# Mutating an antibody Fv against a Lachnospira PemK/MazF-like toxin

Target sequence: MAANIKQGDIIEVVGIDFVPLVINNNENARDAKVMVCPIIDEDKNNDKHVYVEGEKIKGYACCDQVRRINLLAKQYKAIDHISYEDIAKITRTVNSMMNFF

Starting Fv: VH: EVQLQESGPSLVKPSQTLSLTCSVTGDSVTSGWWSWIRKFPGNKLEYMGYIDEDGGTYYHPSLKSRISITRDTSKNQYYLQLNSVTTEDTATYYCASSFMDVWGAGTTVTVSS VL: DIVLTQSPATLSVTPGDSVSLSCRASQSVGLRLHWYQQKSHESPRLLIKYISLRESGIPSRFSGSGSGTDFTLSINSVETEDFGMYFCQQTTQLPWTFGGGTKLEIK

Modelled complex:
Amino acid sequence: MAANIKQGDIIEVVGIDFVPLVINNNENARDAKVMVCPIIDEDKNNDKHVYVEGEKIKGYACCDQVRRINLLAKQYKAIDHISYEDIAKITRTVNSMMNFF
Amino acid sequence: EVQLQESGPSLVKPSQTLSLTCSVTGDSVTSGWWSWIRKFPGNKLEYMGYIDEDGGTYYHPSLKSRISITRDTSKNQYYLQLNSVTTEDTATYYCASSFMDVWGAGTTVTVSS
Amino acid sequence: DIVLTQSPATLSVTPGDSVSLSCRASQSVGLRLHWYQQKSHESPRLLIKYISLRESGIPSRFSGSGSGTDFTLSINSVETEDFGMYFCQQTTQLPWTFGGGTKLEIK
């Protein structure tokens, strides 16, 4: 099922206590590992939190909390998807943290 | 298509052990979480616990001393055992799938002398 | 434990009416607030998850909204098949908890 999960998807994963937004999924992935960050509904006034909207789910992507999750033997599915514009904001924010001088 | 069905006794005497079986078709009990929920008279729902993909369990704190959730992967079944029941355990018992989007039909258990 | 308080306990309405059912949480539950319908002699049916996402096969007359601690299930133009119990559930913190329910009944 990891092959059906793509960048920008908001997913449901049984056994995880946050709402993941997919930042990256290796298109050739056979190992069901994805890079995500949490979406929360509260504005924490953190400049690394990016407001995003799916078709129904709205919130703040916590770009300072990127993590890899292993979906092997877990039940998961895509439940929403954010816009291309929001994906670009997320990508820029994540990349900016890796490029600090 | 995932389907769940509860089975077990409808009447249990106080101080005995309530044992229920959930039979699962269309998915594996080793994939995701599998839950037990009960509904008391008066329409109160209580989440009782789950068994996870590795066989680990979570139990509601109020039940932790009396409850056991186990599974048999060869039969694709999981089980509820509730020890030392009282009349307050009278309820309809449901099993439910990982996303809680598929529920069994429920089985009503009365605890009475 | 997070307590979910539903109000009113009972709504008596005529088919065609529009209604709103309230769920209030004792603390913020974030996005993990869900709604179930249960008709007499049936198991609970998941209607809406994550506040506003309708499950597959759920009519568009059902909608969910809210944030923080205050959530609403709305039914636009109630149909005869909609009568029954409605429960909210939070899955933010174990133990997961349900509200006490609202009974939607025919006037």
């Amino acid at each position: 099922m990891a092959a059906n999960i793509k960048q920008g998807d908001i997913i449901e994963v049984v056994g995880i206590d946050f709402v993941p937004l997919v930042i990256n999924n290796n298109e050739n992935a056979r190992d069901a590992k994805v890079m995500v960050c949490p979406i929360i509904d509260e504005d924490k006034n953190n400049d690394k939190h990016v407001y995003v909207e799916g078709e129904k789910i709205k919130g703040y992507a916590c770009c300072d909390q990127v993590r890899r999750i292993n979906l092997l033997a877990k039940q998961y599915k895509a439940i929403d998807h954010i816009s291309y514009e929001d994906i670009a904001k997320i990508t820029r924010t994540v990349n900016s943290m890796m490029n600090f001088f | 298509e995932v389907q769940l069905q509860e089975s077990g006794p409808s009447l249990v005497k106080p101080s005995q052990t309530l044992s229920l079986t959930c039979s699962v078709t269309g998915d594996s009990v080793t994939s995701g979480w599998w839950s037990w929920i009960r509904k008391f008279p008066g329409n109160k729902l209580e989440y009782m616990g789950y068994i996870d993909e590795d066989g680990g369990t979570y139990y509601h704190p109020s039940l932790k001393s009396r409850i056991s959730i186990t599974r048999d992967t060869s039969k694709n079944q999981y089980y509820l055992q509730l020890n030392s029941v009282t009349t307050e355990d009278t309820a309809t018992y449901y099993c439910a799938s990982s996303f809680m989007d598929v529920w069994g039909a429920g089985t009503t258990v009365t605890v009475s002398s | 434990d997070i307590v979910l308080t539903q109000s009113p306990a009972t709504l008596s309405v005529t088919p065609g009416d529009s209604v709103s059912l309230s769920c209030r949480a004792s603390q913020s539950v974030g996005l993990r607030l869900h709604w179930y319908q249960q008709k007499s002699h049936e198991s609970p049916r998941l209607l809406i998850k994550y506040i506003s996402l309708r499950e597959s096969g759920i009519p568009s007359r059902f909608s969910g909204s809210g944030s923080g601690t205050d959530f609403t299930l709305s039914i636009n133009s109630v149909e005869t098949e909609d009568f029954g119990m409605y429960f909210c559930q939070q899955t933010t913190q174990l133990p997961w908890t349900f509200g006490g329910g609202t009974k939607l009944e025919i006037k």

The target was a PemK-like, MazF-like toxin from a Lachnospira type II toxin-antitoxin system. Numbering is sequential along each chain. Binder residues carry VH or VL, and all others are the target's.

VH covered Val14, Gly15 and the stretch from Ala73 to Lys77, with salt bridges to Lys74 and Lys77. VL met the loop from Ile16 to Val19, the hydrophobic Ile57 and Ile79, and the acidic Glu12. All structures were predicted, and each outcome came from comparing computed interfaces, with nothing measured.

## 1. VL L31Y

With VL L31Y, predicted binding became far worse. VL Leu31 had rested against Val19 and Asp41. The tyrosine candidate could not be placed reliably, so no contacts explained why the larger ring failed in this sequence.

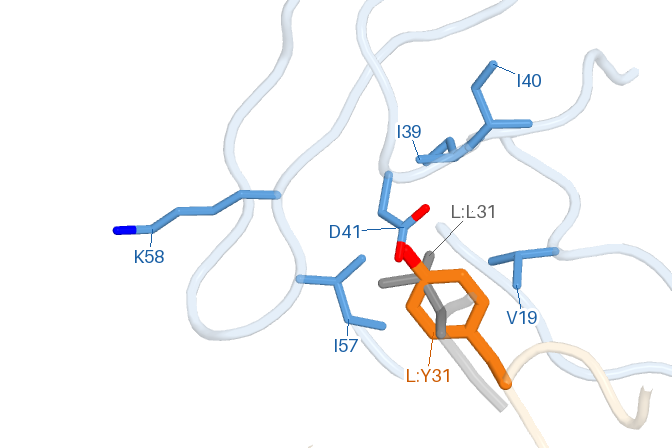
VL L31Y, with the old side chain gray, the new one orange, and target residues including Val19, Ile39 and Asp41 blue. Each close-up shows one of several predicted models, with close polar atoms joined by dashes; a bond that most other predictions lack is treated as absent in the text.

## 2. VL L31V

The VL L31V candidate was modelled as far looser than the parent sequence, the best design so far. Its position on the target was uncertain. The shorter, β-branched valine may have fallen short of Val19 and Asp41.

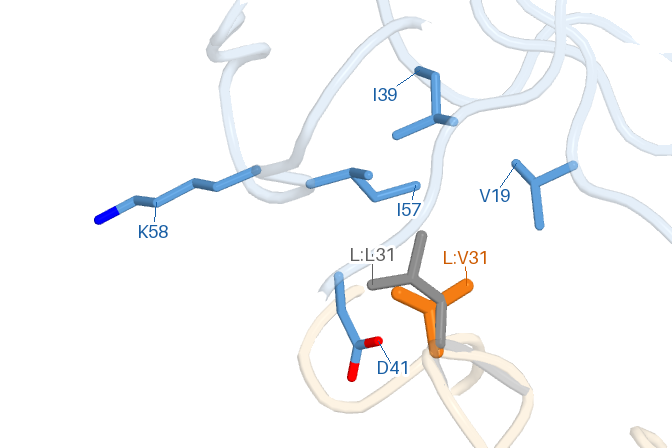
VL L31V laid onto the parent's pose, near target Val19 and Asp41.

## 3. VL L31R

VL L31R was predicted to reduce affinity sharply. No dependable complex emerged. Arginine could in principle pair with Asp41, but burying its charge beside Val19 may have been too costly.

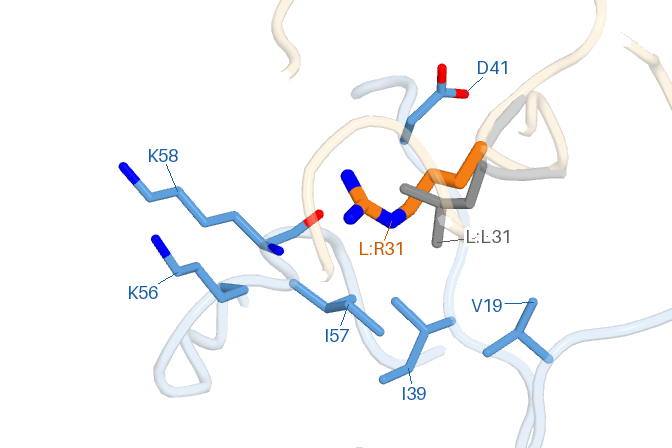
VL L31R overlaid on the parent's pose, with target Val19, Asp41 and Lys58.

## 4. VH S98A

For VH S98A, computed affinity worsened. VH Ser98, in CDR-H3, had sat against Val14 and Gln75. The candidate's placement was unclear, but since alanine lacks only the hydroxyl, that polar group probably mattered.

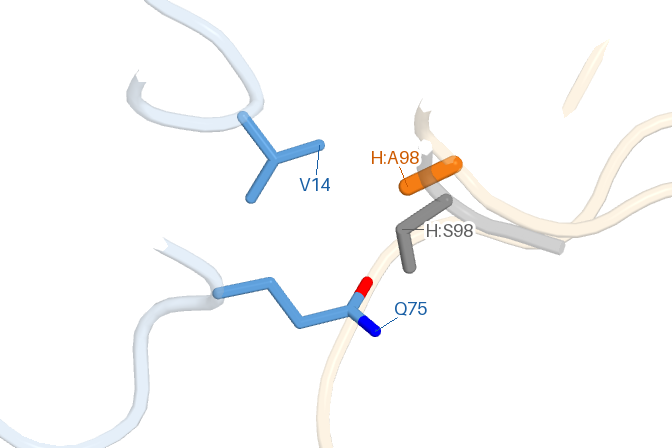
VH S98A beside target Val14 and Gln75.

## 5. VL W96Y

With VL W96Y, predicted association was favored over the parent sequence, and the mutation was carried forward. Neither ring at this CDR-L3 position touched the target consistently. Elsewhere, VH Phe99 gained Val13 and lost Tyr76 and Lys77, while VH Ser98 stopped packing against Gln75. The smaller ring may have let CDR-H3 resettle, an indirect effect.

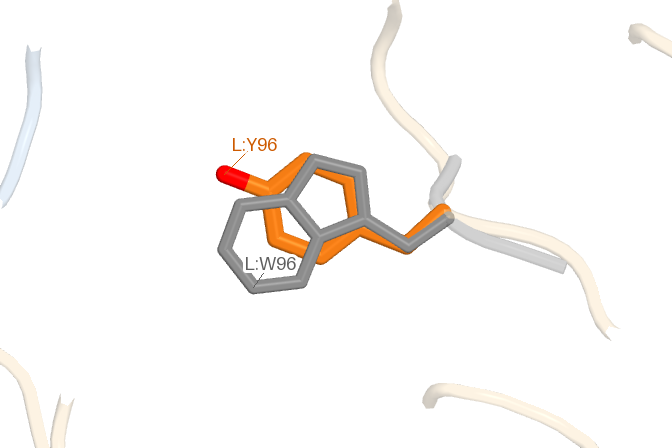
VL W96Y, with no target residue close enough to draw.

## 6. VL T92V

Following VL T92V, the modelled complex was about equally stable. Threonine and the similarly shaped valine both only grazed Asp17, suggesting that the hydroxyl contributed little. The parent sequence stayed unchanged.

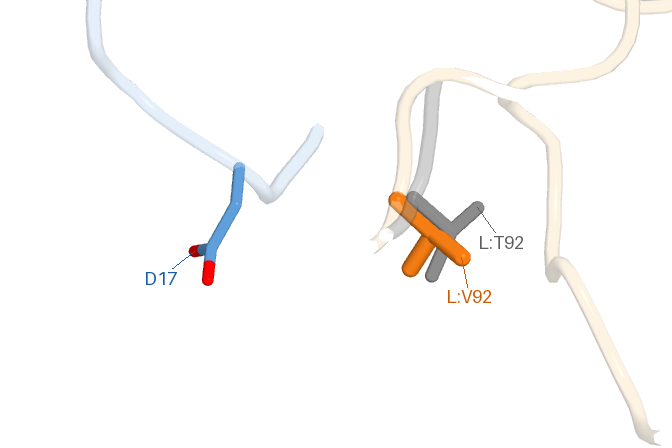
VL T92V near target Asp17.

## 7. VH G32I, VL L31Q and VL R54K

When VH G32I, VL L31Q and VL R54K were combined, predicted binding fell steeply. In the parent, VH Gly32 had brushed Val14 and Gln75, VL Leu31 had contacted Val19, Ile39 and Asp41, and VL Arg54 had lain near the like-charged Lys56. No reliable arrangement was found for the candidate. Crowding by isoleucine or lost hydrophobic packing with glutamine was plausible, but the effects could not be separated.

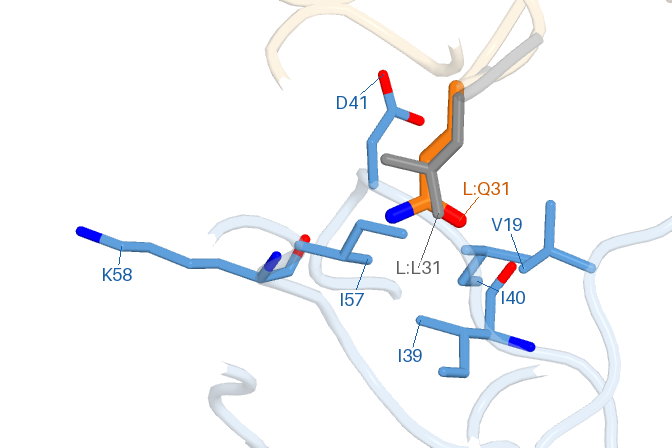
VL L31Q laid onto the parent's pose, near target Val19, Ile39 and Asp41.

## 8. VH S98F

The VH S98F candidate was expected to bind far more loosely than the parent sequence. VH Ser98 had touched Val14 and hydrogen-bonded to Gln75, whereas phenylalanine left the binding mode unresolved. Like alanine, it removed the hydroxyl, and its bulk may have added a further penalty.

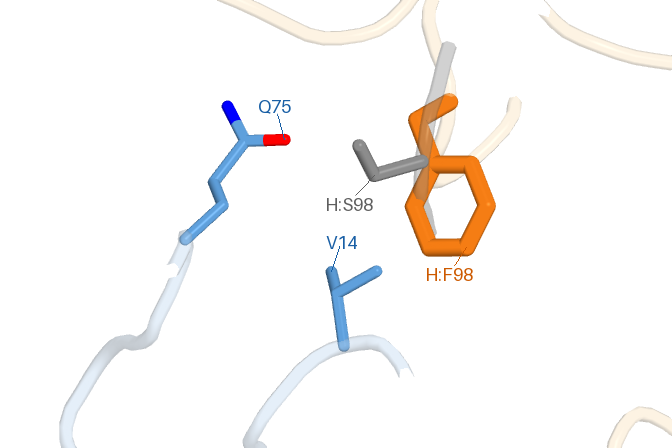
VH S98F with target Val14 and Gln75.

## 9. VL S52G

VL S52G was computed to be roughly affinity-neutral and was not kept. VL Ser52 had hydrogen-bonded to the backbone of Lys56, a residue that glycine scarcely reached. New contacts from VH Phe99 to Tyr76 and Lys77, and from VL Arg32 to Val19, may have compensated.

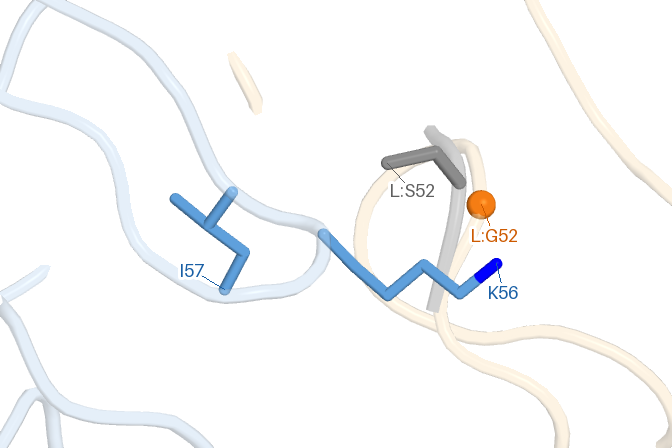
VL S52G beside target Lys56 and Ile57.

## 10. VL L53V

For VL L53V, predicted affinity improved, and the candidate became the parent sequence. VL Leu53 had leaned on Lys56 and Ile79, whereas valine settled against Ile57. VL Leu31 also reached Ile57, VL Arg32 reached Val19, and the VL Gly68 backbone hydrogen-bonded to Glu42. The shorter hydrophobic side chain probably let VL seat more snugly.

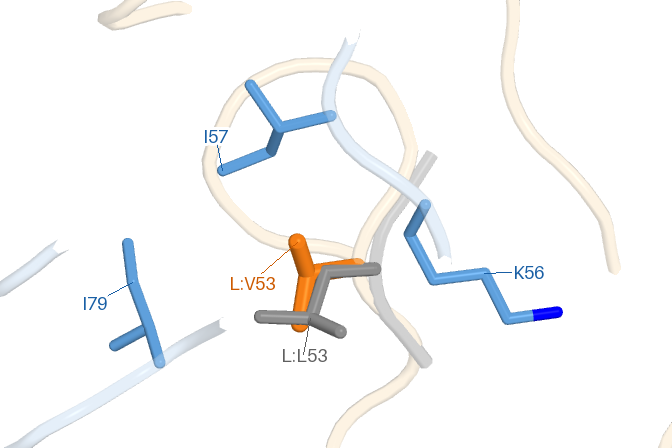
VL L53V among target Lys56, Ile57 and Ile79.

## 11. VL Y50S

With VL Y50S, modelled association was strongly disfavored relative to the parent sequence. VL Tyr50 had hydrogen-bonded to Glu12 while lying against Glu12, Val19 and Ile79. The candidate had no trustworthy placement. Serine kept a hydroxyl but presumably lacked the ring's reach and surface.

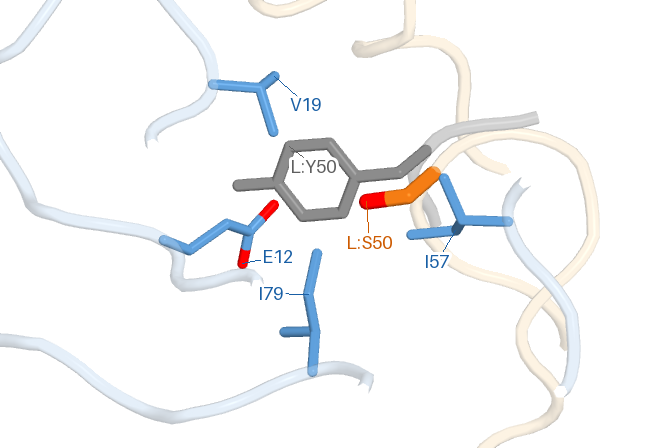
VL Y50S near target Glu12, Val19 and Ile79.

## 12. VH S31I

Following VH S31I, the complex was predicted to be about as stable as before, and the parent sequence stood. Serine's hydrogen bonds to Gln75 gave way to isoleucine packing against Ala73. VH Gly32 gained a backbone hydrogen bond with Ala73, but VL lost contacts with Phe18, Asp41 and Glu42. Gains and losses apparently cancelled.

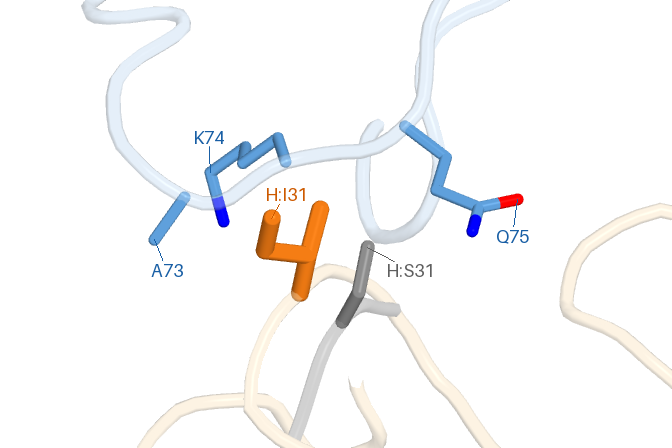
VH S31I beside target Ala73, Lys74 and Gln75.

## 13. VH S31G, VL L31M and VL Y50E

With VH S31G, VL L31M and VL Y50E together, computed binding became much worse. The replaced residues had engaged Gln75, the Val19 patch and Glu12, and the new complex was poorly defined. Glutamate at VL position 50 removed the ring and may have repelled Glu12, though no mutation was isolated as the cause.

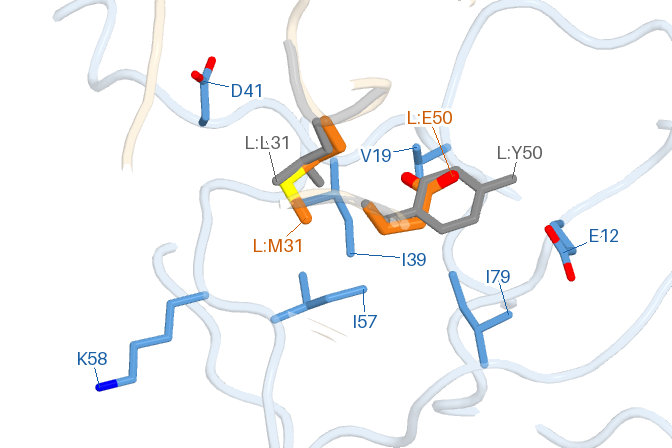
VL L31M and VL Y50E overlaid on the parent's pose, with target Glu12, Val19 and Ile79.

## 14. VH G32K, VL Y50H and VL S52Y

The candidate carrying VH G32K, VL Y50H and VL S52Y was modelled as looser than the parent sequence. VL His50 kept the Glu12 hydrogen bond and Ile79 contact but lost Val19. VL Tyr52 lay against Lys56 and Ile57, without serine's bond to the Lys56 backbone. VH Lys32 pressed against Gln75, which lost its hydrogen bonds to VH Asp27 and VH Ser31. Either chain's losses could have been responsible.

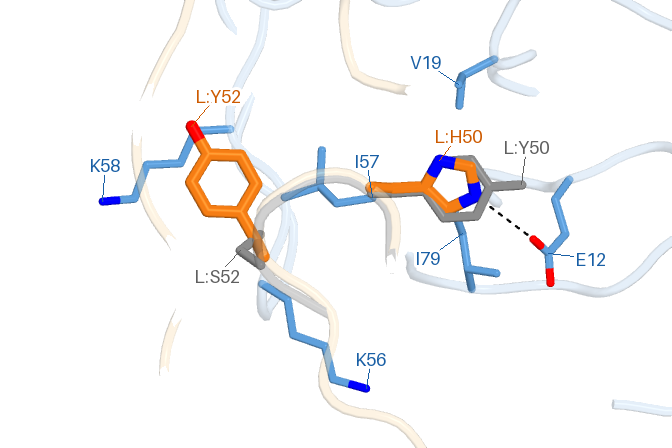
VL Y50H and VL S52Y near target Glu12, Lys56, Ile57 and Ile79.

## 15. VH S31I, VL L31Y and VL R32H

Together, VH S31I, VL L31Y and VL R32H were predicted to enhance affinity, and all were kept. VL Tyr31 retained leucine's contacts, added Ile40, and hydrogen-bonded to the backbones of Ile40 and Lys58. VL His32 touched only Phe18, giving up arginine's bonds to the Ile16 and Phe18 backbones. VH Ile31 traded hydrogen bonds to Gln75 for packing along Ala73, Lys74 and Gln75.

VH S31I alone had been neutral, and VL L31Y had fared far worse in the starting sequence. The smaller VL His32 may have made room for tyrosine, although the other mutations, including those adopted earlier, could also have contributed.

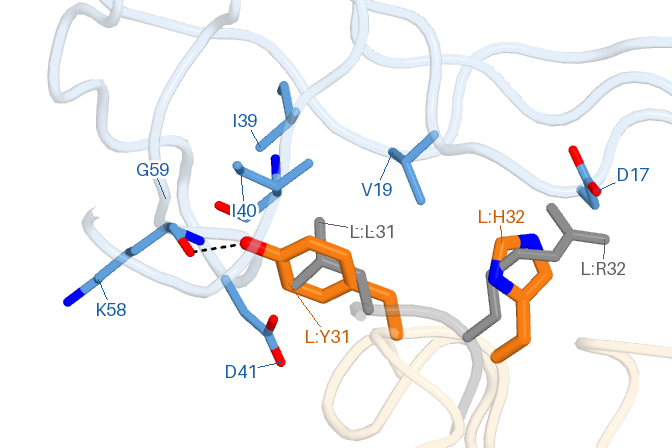
VL L31Y and VL R32H with target Asp17, Val19, Ile40 and Lys58.

## The resulting design

Candidate 15 was the best overall, carrying VH S31I and VL L31Y, R32H, L53V and W96Y. Its interface was confidently modelled, and its predicted binding was far better than at the start.

Final Fv: VH: EVQLQESGPSLVKPSQTLSLTCSVTGDSVTIGWWSWIRKFPGNKLEYMGYIDEDGGTYYHPSLKSRISITRDTSKNQYYLQLNSVTTEDTATYYCASSFMDVWGAGTTVTVSS VL: DIVLTQSPATLSVTPGDSVSLSCRASQSVGYHLHWYQQKSHESPRLLIKYISVRESGIPSRFSGSGSGTDFTLSINSVETEDFGMYFCQQTTQLPYTFGGGTKLEIK

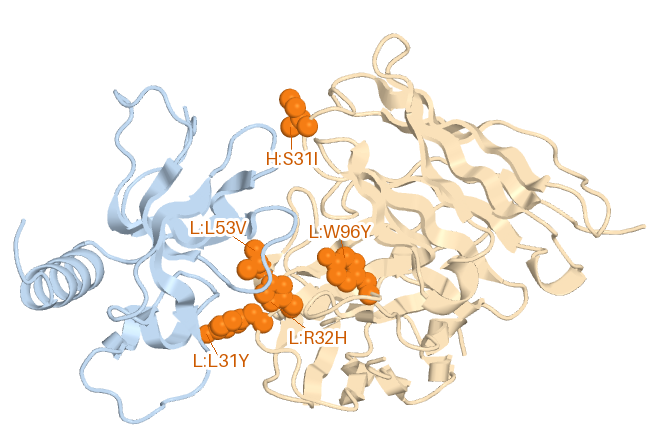
The whole final complex, with the target pale blue, the binder pale orange and the mutated side chains as orange spheres.

## What this target wants from a binder

The predictions favored tyrosine at VL 50, hydrogen-bonding to Glu12 and covering Ile79, a compact hydrophobic residue at VL 53 against Ile57, and a small, polar serine at VH 98. At VL 31 they favored leucine, or tyrosine in the final combination, where it joined hydrophobic packing to backbone hydrogen bonds. Away from direct contact, tyrosine was preferred to tryptophan at VL 96.

The modelled interface also rested on VH Trp33 and VH Phe99 around Val14, and on salt bridges from VH Glu53 to Lys74 and VL Lys49 to Glu12, though these were never varied.

The predictions disfavored valine or arginine at VL 31, alanine or phenylalanine at VH 98, and loss of the ring at VL 50. They also cautioned against dismissing a side chain after trying it in only one background.